Designing an antibody against a clostridial DUF2007 domain

A tyrosine followed by two prolines marks the loop between a strand and a helix on our target, a DUF2007 domain-containing protein from Clostridia. The binder is an antibody Fv, with its heavy chain (HC) and light chain (LC) each numbered sequentially. Residues without a chain label belong to the target. Every structure and binding outcome here is computed, not measured.

Target: MNGMALLAVVYPPEDSIIEGVLQTAGIKVLKLRESIAPVEGIAIGPLAEIKIYVPEDQLQTARDILSWAQQ

Starting design: VH: QVQLQESGPGLVKPSETLSLTCTVSGGSSSKLWFYWGWIRQPPGKGLEWIGSINLNGYTSYNPSLKSRVTISVDTSKNQFSLKMNSMTAADTAVYYCAREGWFVDYDFDGPLSFYFDYWGQGTLVTVSS VL: QSALTQPPSVSGAPGQRVAISCTGSSADVRSVYGVHWYQQLPRTAPKLLIYGSNKRASGVPDRFSGSQSGTSASLVITGLQPEDEADYFCQSLLRRRLVHVFGTGTKVTVL

Modelled complex:
Amino acid sequence: MNGMALLAVVYPPEDSIIEGVLQTAGIKVLKLRESIAPVEGIAIGPLAEIKIYVPEDQLQTARDILSWAQQ
Amino acid sequence: QVQLQESGPGLVKPSETLSLTCTVSGGSSSKLWFYWGWIRQPPGKGLEWIGSINLNGYTSYNPSLKSRVTISVDTSKNQFSLKMNSMTAADTAVYYCAREGWFVDYDFDGPLSFYFDYWGQGTLVTVSS
Amino acid sequence: QSALTQPPSVSGAPGQRVAISCTGSSADVRSVYGVHWYQQLPRTAPKLLIYGSNKRASGVPDRFSGSQSGTSASLVITGLQPEDEADYFCQSLLRRRLVHVFGTGTKVTVL
């Protein structure tokens, strides 16, 4: 993860929406999916958390872009 | 300003299906970033989320109601709709439609969060013979 | 069947401070991020007050503030005014189930 910073922790389909917006702005996106074992006693067909990373020097730019897109 | 307005019958007979429509006006541009939800409130009681839909048709439902609820969207009319089967007196409530916004909370390592920022005025649905 | 519990009522005189708690089950709400607060004036729809636990919605006076710690969140009203008499609801996401839940509701009475 050198030179990358955590931008967001999301679920589908928001991971794809964010990736698309950032890629259109020329920002490199790395998505890491956490594989979650079922919680005991609960059947989870679950939305896995997806960690979205961007280059450290573009973190604030990425945050600004997401803020505008949510307006 | 986004405005939401519920429409549909105010009276439903037991065992029949409720059908409500929410018409959205005012804020047409960032449609992909929002969910559209239904929330109800029995008279004198609290709020219960029923379900939500985005414009790509992705739906999420309250598990306690999921077996009898369907939410759909008609983007050509700027509308989304609720159908709830097998109505009983316990389903008597004010039904609200609302816009569901989301944001990334950068103060806590970026978790996604959801909230209802615009609400319709609500419509009372009474289930009675 | 709400996973978010609030006191049924709180009261205060004009000018005083009141606090409303919103407490989740530790089993379902391991980390309560983004607790949101709504004001419902009599015979009206709910209105967003606080989002993301501590951020005021547009037009909300700064006497309203929010915070969270662990499985609990709080809405604080300082300088209580007669127009603050209303029902207040918290709302959050049950992350393991991705289900939106509203708190049980709190009636604020201005004495």
């Amino acid at each position: 993860m050198n030179g990358m910073a955590l931008l967001a922790v999301v679920y589908p389909p928001e991971d794809s929406i964010i990736e698309g917006v950032l890629q259109t702005a020329g920002i490199k996106v790395l998505k890491l999916r956490e594989s979650i074992a079922p919680v005991e006693g609960i059947a989870i067909g679950p939305l896995a958390e997806i960690k979205i990373y961007v280059p450290e020097d573009q973190l604030q730019t990425a945050r600004d872009i997401l803020s505008w897109a949510q307006q | 300003q986004v405005q939401l307005q519920e429409s549909g019958p105010g009276l439903v007979k037991p065992s029949e299906t409720l059908s409500l429509t929410c018409t959205v006006s005012g804020g047409s541009s960032s449609k992909l970033w929002f969910y559209w939800g239904w929330i109800r409130q029995p008279p004198g009681k609290g709020l219960e989320w029923i379900g939500s839909i985005n414009l790509n048709g992705y739906t999420s439902y309250n598990p306690s109601l999921k077996s009898r609820v369907t939410i759909s969207v008609d983007t050509s009319k700027n509308q989304f709709s609720l159908k709830m089967n097998s109505m009983t007196a316990a389903d008597t409530a004010v039904y609200y439609c609302a816009r569901e916004g989301w944001f990334v909370d950068y103060d806590f390592d970026g978790p996604l969060s959801f909230y209802f920022d615009y609400w319709g005025q609500g419509t009372l649905v009474t289930v009675s013979s | 069947q709400s996973a978010l519990t609030q006191p049924p009522s709180v009261s205060g005189a004009p000018g005083q401070r009141v606090a409303i708690s919103c407490t989740g089950s530790s089993a379902d709400v391991r980390s309560v991020y983004g607790v949101h607060w709504y004001q419902q004036l009599p015979r009206t729809a709910p209105k967003l007050l606080i989002y993301g636990s501590n951020k005021r919605a547009s037009g909300v006076p700064d006497r309203f503030s929010g915070s969270q710690s662990g499985t609990s969140a709080s809405l604080v009203i300082t300088g209580l005014q007669p127009e603050d008499e209303a029902d207040y609801f918290c709302q959050s996401l049950l992350r393991r189930r991705l289900v939106h839940v509203f708190g049980t509701g709190t009636k604020v009475t201005v004495l």

At the outset, HC Trp33 lies against a helical patch of Ile17, Ile18, Val21, Leu66 and Ala69. HC Tyr35 hydrogen-bonds to Glu14, the CDR-H3 backbone pairs with Val9, and LC Leu98 rests on that loop tyrosine, Tyr11. This design is the first baseline, and each candidate is built from and compared with the best so far.

Changing LC Arg95 to Asp is predicted to diminish binding. The arginine forms a salt bridge with Glu49, while the aspartate version has no reliable pose, plausibly because like charges now face each other. The baseline stays.

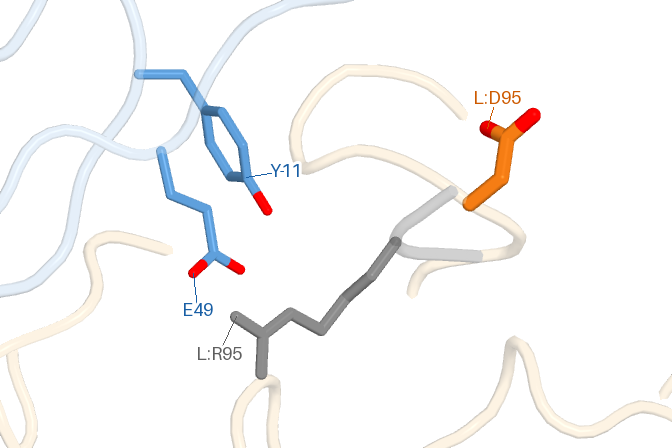
LC Arg95 to Asp near Tyr11 and Glu49, laid onto the earlier pose, with the old side chain gray, the new one orange and target residues blue. Only one of the repeated predictions is pictured each time, with dashes for its possible hydrogen bonds; the description keeps to bonds found in a majority of the models.

With HC Asn54 to Thr, predicted affinity increases. The asparagine has no steady contact, and the threonine only grazes Ile17. The pose shifts, LC Arg95 loses Glu49, and LC Leu98 leaves Tyr11 and Leu47. These contacts do not explain the gain, but the candidate becomes the baseline.

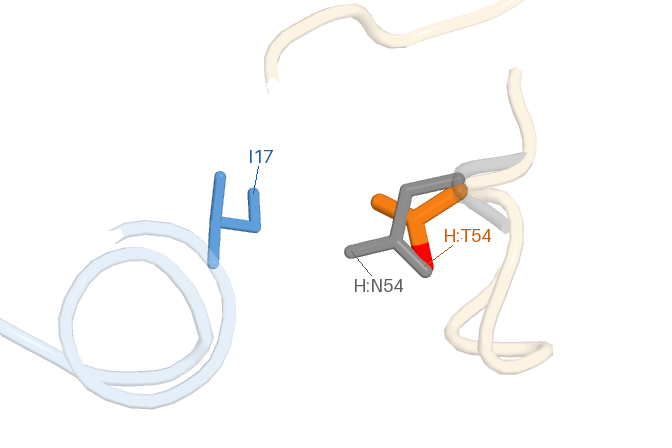
HC Asn54 to Thr beside Ile17, with the old binder laid onto the new pose.

The next candidate combines HC Trp33 to Gly, HC Leu55 to Tyr and HC Tyr58 to Val, and is predicted to be severely damaging. The tryptophan covers the helical patch, the tyrosine sits on Pro13, and the leucine makes no lasting contact. No dependable pose emerges afterward. Losing two aromatic surfaces may be too much, though blame cannot be divided, and the set is dropped.

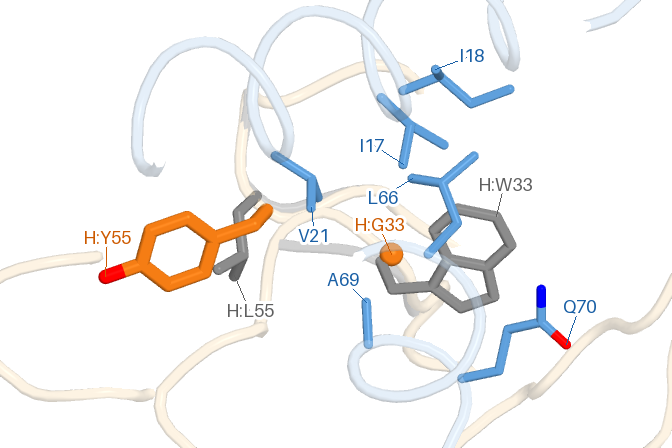
HC Trp33 to Gly and HC Leu55 to Tyr on the earlier pose, with Ile17, Val21, Leu66 and Ala69.

HC Leu32 to Arg is predicted to diminish binding sharply. Leucine nestles against Val21, whereas arginine leaves the docking uncertain. A charge probably suits this greasy spot poorly, and leucine stays.

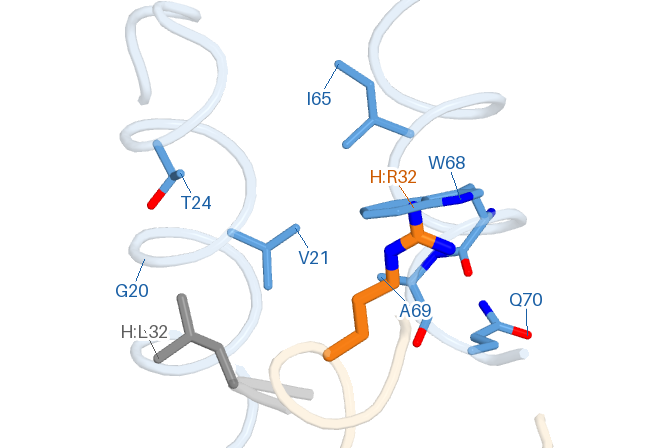
HC Leu32 to Arg near Val21, Thr24 and Trp68, laid onto the earlier pose.

When HC Phe34 changes to Tyr, predicted affinity decreases steeply. The phenylalanine leans on Gln70, and with the added hydroxyl the model finds no convincing arrangement. The cause is unclear, and the baseline holds.

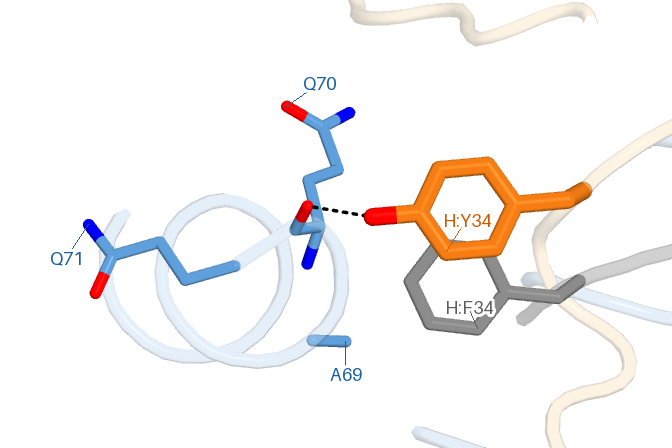
HC Phe34 to Tyr near Ala69, Gln70 and Gln71.

HC Leu32 to Ser is predicted to be deleterious. The pose moves, and packing on Val21 gives way to a faint touch on Ile17. Taken with the arginine result, this suggests a preference for a hydrophobic side chain, so leucine is kept.

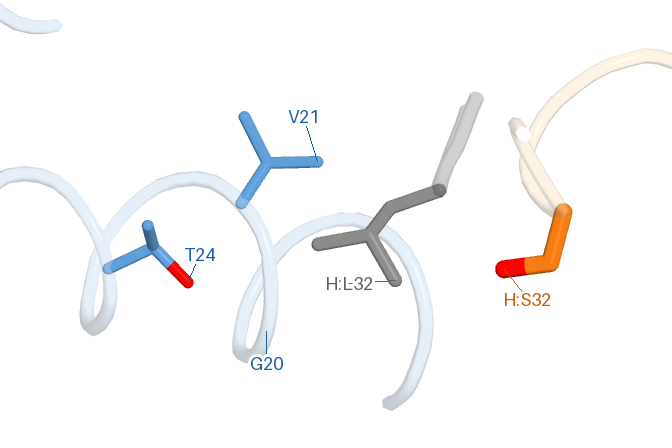
HC Leu32 to Ser near Gly20, Val21 and Thr24.

Together, HC Ser30 to Ala, HC Tyr58 to Arg and LC Leu98 to Tyr are predicted to diminish binding. The alanine loosens contact with Ala69, the arginine trades Pro13 for a hydrogen bond to Ser16, and the new tyrosine settles on Pro13. Elsewhere some packing is gained, but HC Tyr35 loses its hydrogen bond to Glu14, which may outweigh it. None of the changes is kept.

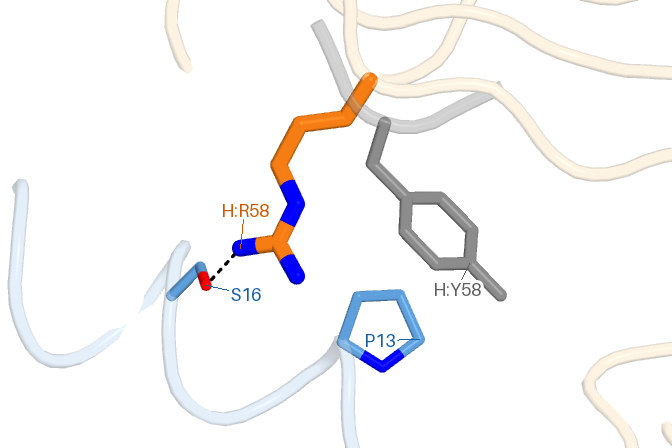
HC Tyr58 to Arg with Pro13 and Ser16.

For HC Tyr58 to Ile, predicted affinity decreases greatly. Both side chains contact Pro13, so the contacts alone do not account for the drop. Flat aromatic rings often stack well on proline, which a branched chain may imitate poorly. Tyrosine remains.

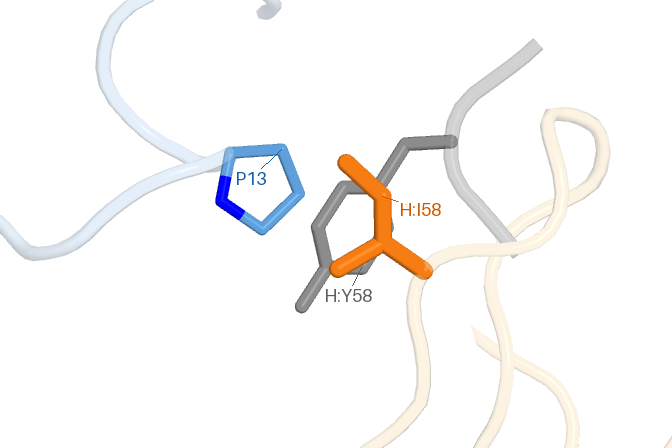
HC Tyr58 to Ile against Pro13.

A candidate with HC Phe34 to Tyr, HC Pro111 to Arg and LC Arg95 to Asp is predicted to boost binding. Where proline has no steady contact, arginine lies along Val9 and forms a salt bridge with Glu49. The pose shifts, HC Tyr34 sits clear of Gln70, and HC Val104 gains Ala8. LC position 95 is now off the target with either side chain, which may be why aspartate is acceptable this time. All three enter the baseline, including two that lowered predicted affinity alone.

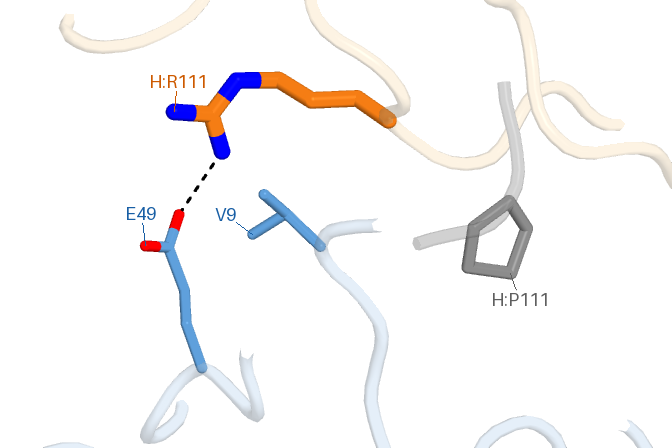
HC Pro111 to Arg with Val9 and Glu49, the old binder laid onto the new pose.

The combination of HC Trp33 to Gly, HC Asp109 to Gly and LC Val32 to Arg is predicted to be beneficial. The tryptophan's contacts with Ile17, Ala69 and Gln70 vanish, but HC Ser30, HC Lys31 and HC Leu32 close in on Ala69. HC position 109 only brushes the strand, before and after. LC Arg32 reaches Glu49 as valine did not, while HC Arg111 loses both Glu49 and Val9. Removing an acid and adding a base may suit this acidic target, though no change is isolated. This becomes the baseline.

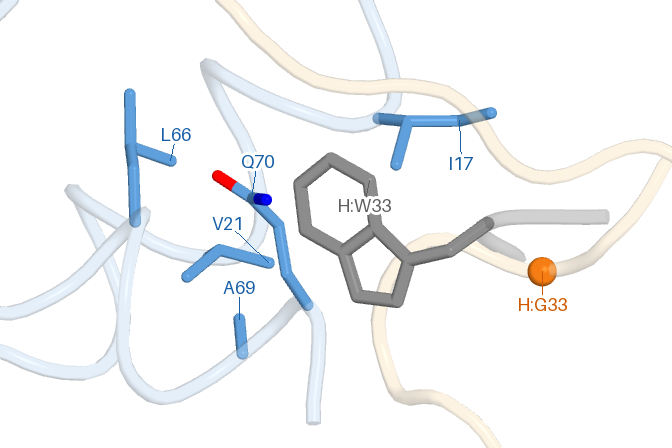
HC Trp33 to Gly with Ile17, Val21, Leu66, Ala69 and Gln70.

HC Ser29 to Asn, HC Leu112 to Phe and HC Phe114 to Tyr are jointly predicted to be highly deleterious. HC position 29 still just skims Gln71. The phenylalanine adds Ile18 to the leucine's Val10 and Glu14, the tyrosine hydrogen-bonds to Glu14, and HC Arg111 regains its contacts. However, HC Trp102 loses Ile18, so the larger residues may crowd CDR-H3. The candidate is set aside despite its new contacts.

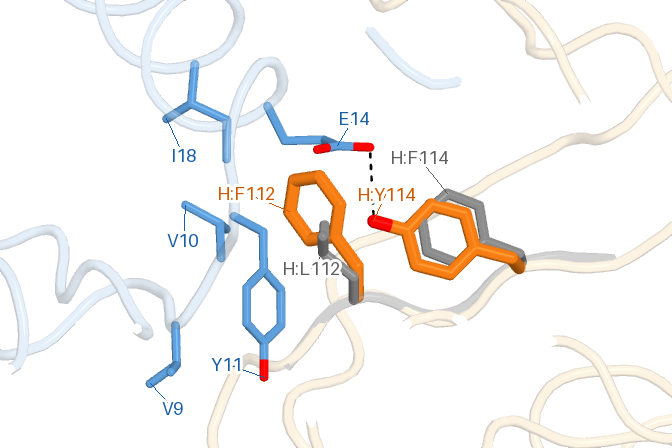
HC Leu112 to Phe and HC Phe114 to Tyr near Val10, Glu14 and Ile18.

Changing HC Gly101 to Arg is predicted to be advantageous. Glycine offers no steady contact, whereas arginine hydrogen-bonds to the backbone of Gln70. Exposed carbonyls at the end of a helix are natural partners for a positive side chain, which may make up for HC Ser30 losing its bond to Ala69. The change joins the baseline, where HC Arg111 again engages Val9 and Glu49.

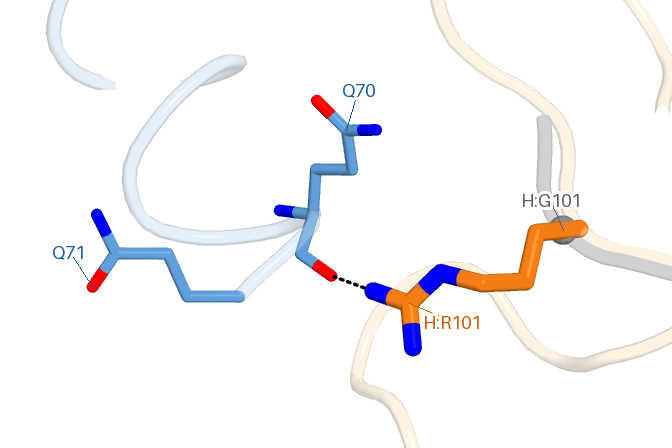
HC Gly101 to Arg beside Gln70 and Gln71.

Reverting HC Arg111 to Pro is predicted to diminish binding substantially. Proline hardly reaches Val9 and cannot bridge to Glu49, and HC Phe103 slips off Gln70. New contacts elsewhere, including a hydrogen bond from LC Tyr33 to Tyr11, apparently do not compensate. Arginine stays.

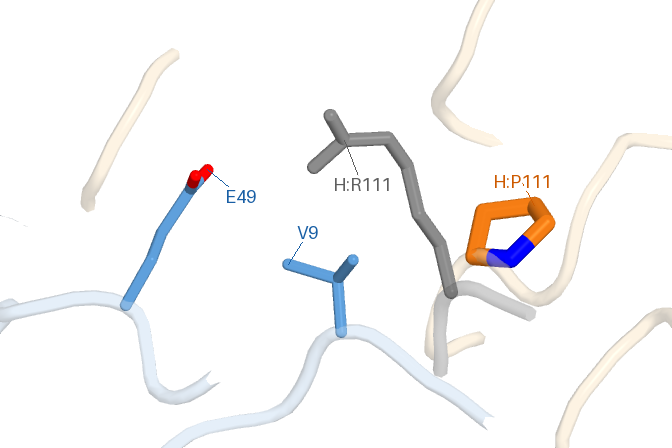
HC Arg111 to Pro with Val9 and Glu49.

With HC Lys31 to Leu, HC Leu32 to Val and HC Tyr35 to Leu, predicted affinity decreases by a wide margin. The binder adopts a different pose. The first two positions leave Ala69, with the valine just touching Thr24, and HC Leu35 meets Ile17 in place of Glu14. Leucine cannot supply the tyrosine's hydrogen bond, one possible cause among several. The baseline is unchanged.

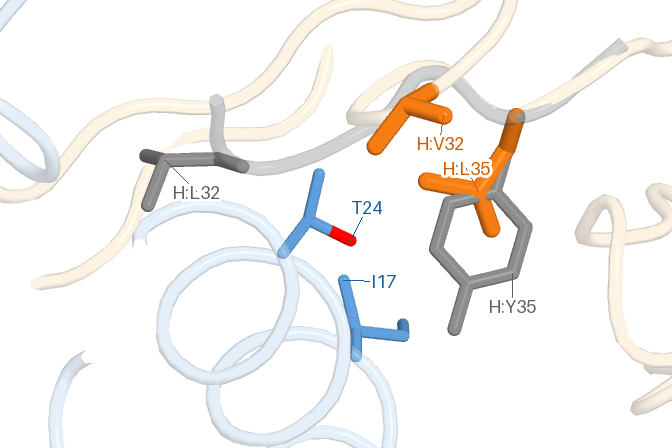
HC Leu32 to Val and HC Tyr35 to Leu with Ile17 and Thr24, the old binder laid onto the new pose.

HC Lys31 to Thr, HC Tyr35 to Trp and HC Phe103 to Ser are together predicted to be very damaging. Threonine keeps the Ala69 contact. Tryptophan preserves the hydrogen bond to Glu14 but not the packing, and serine scarcely reaches Gln70, where phenylalanine lay snugly. The lost aromatic packing may be responsible, and the set is discarded.

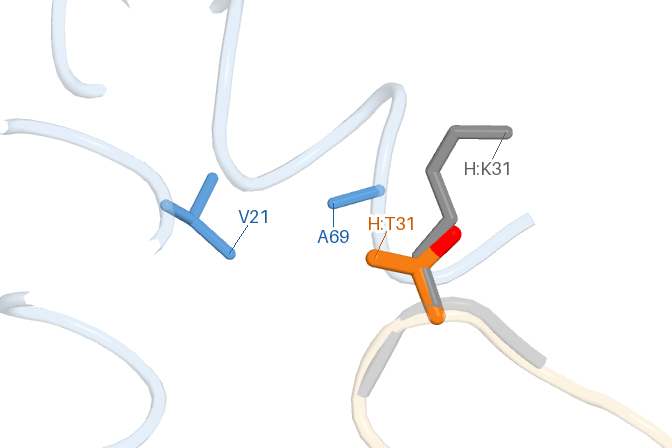
HC Lys31 to Thr near Val21 and Ala69.

For HC Arg111 to Phe, predicted affinity decreases sharply. The ring retains Val9 but forfeits the salt bridge to Glu49, and new polar contacts elsewhere do not rescue it. Since proline and phenylalanine both fall short, the charge probably matters more than simply covering Val9. Arginine is retained.

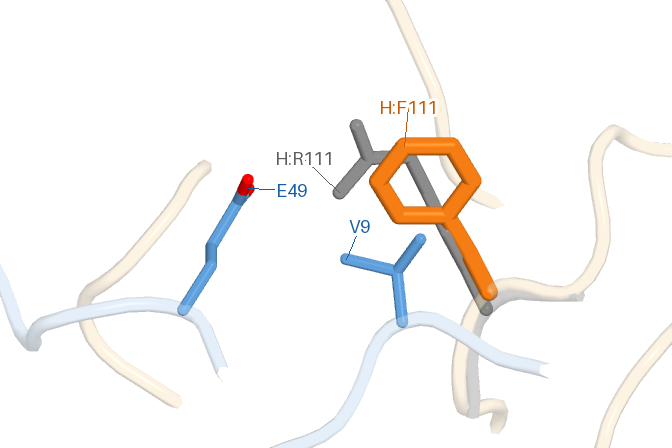
HC Arg111 to Phe with Val9 and Glu49.

The best design is therefore the baseline that gained HC Arg101. It also carries HC Gly33, Tyr34, Thr54, Gly109 and Arg111, plus LC Arg32 and Asp95. Its interface is modelled with confidence, and its predicted binding is far better than the starting design's.

Final design: VH: QVQLQESGPGLVKPSETLSLTCTVSGGSSSKLGYYWGWIRQPPGKGLEWIGSITLNGYTSYNPSLKSRVTISVDTSKNQFSLKMNSMTAADTAVYYCARERWFVDYDFGGRLSFYFDYWGQGTLVTVSS VL: QSALTQPPSVSGAPGQRVAISCTGSSADVRSRYGVHWYQQLPRTAPKLLIYGSNKRASGVPDRFSGSQSGTSASLVITGLQPEDEADYFCQSLLDRRLVHVFGTGTKVTVL

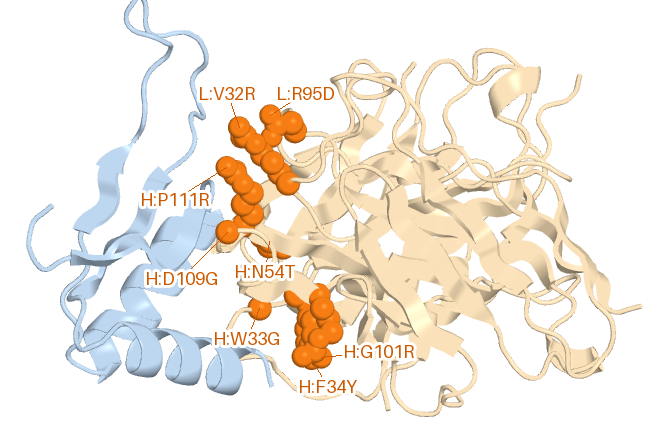
The final complex, with the target pale blue, the binder pale orange and side chains that differ from the start as orange spheres.

For this target, the predictions favor positive charge at Glu49, supplied by HC Arg111 and LC Arg32, and another arginine at HC 101 for the Gln70 backbone. They favor tyrosines at HC 35 and HC 58, the first packing on and hydrogen-bonding to Glu14, the second resting on Pro13. CDR-H3 carries much of the rest: HC Gly110 pairs with the Val9 backbone, HC Leu112 covers Val10, HC Trp102 covers Ile17 and Ile18, and HC Phe103 lies on Gln70.

The predictions disfavor an acid facing Glu49, proline or phenylalanine at HC 111, polar or charged replacements for HC Leu32, and giving up the ring at HC 58. With less certainty, they also disfavor extra bulk at HC 112 and HC 114. Because the pose can move, a change predicted to be damaging in one setting can be tolerated in another.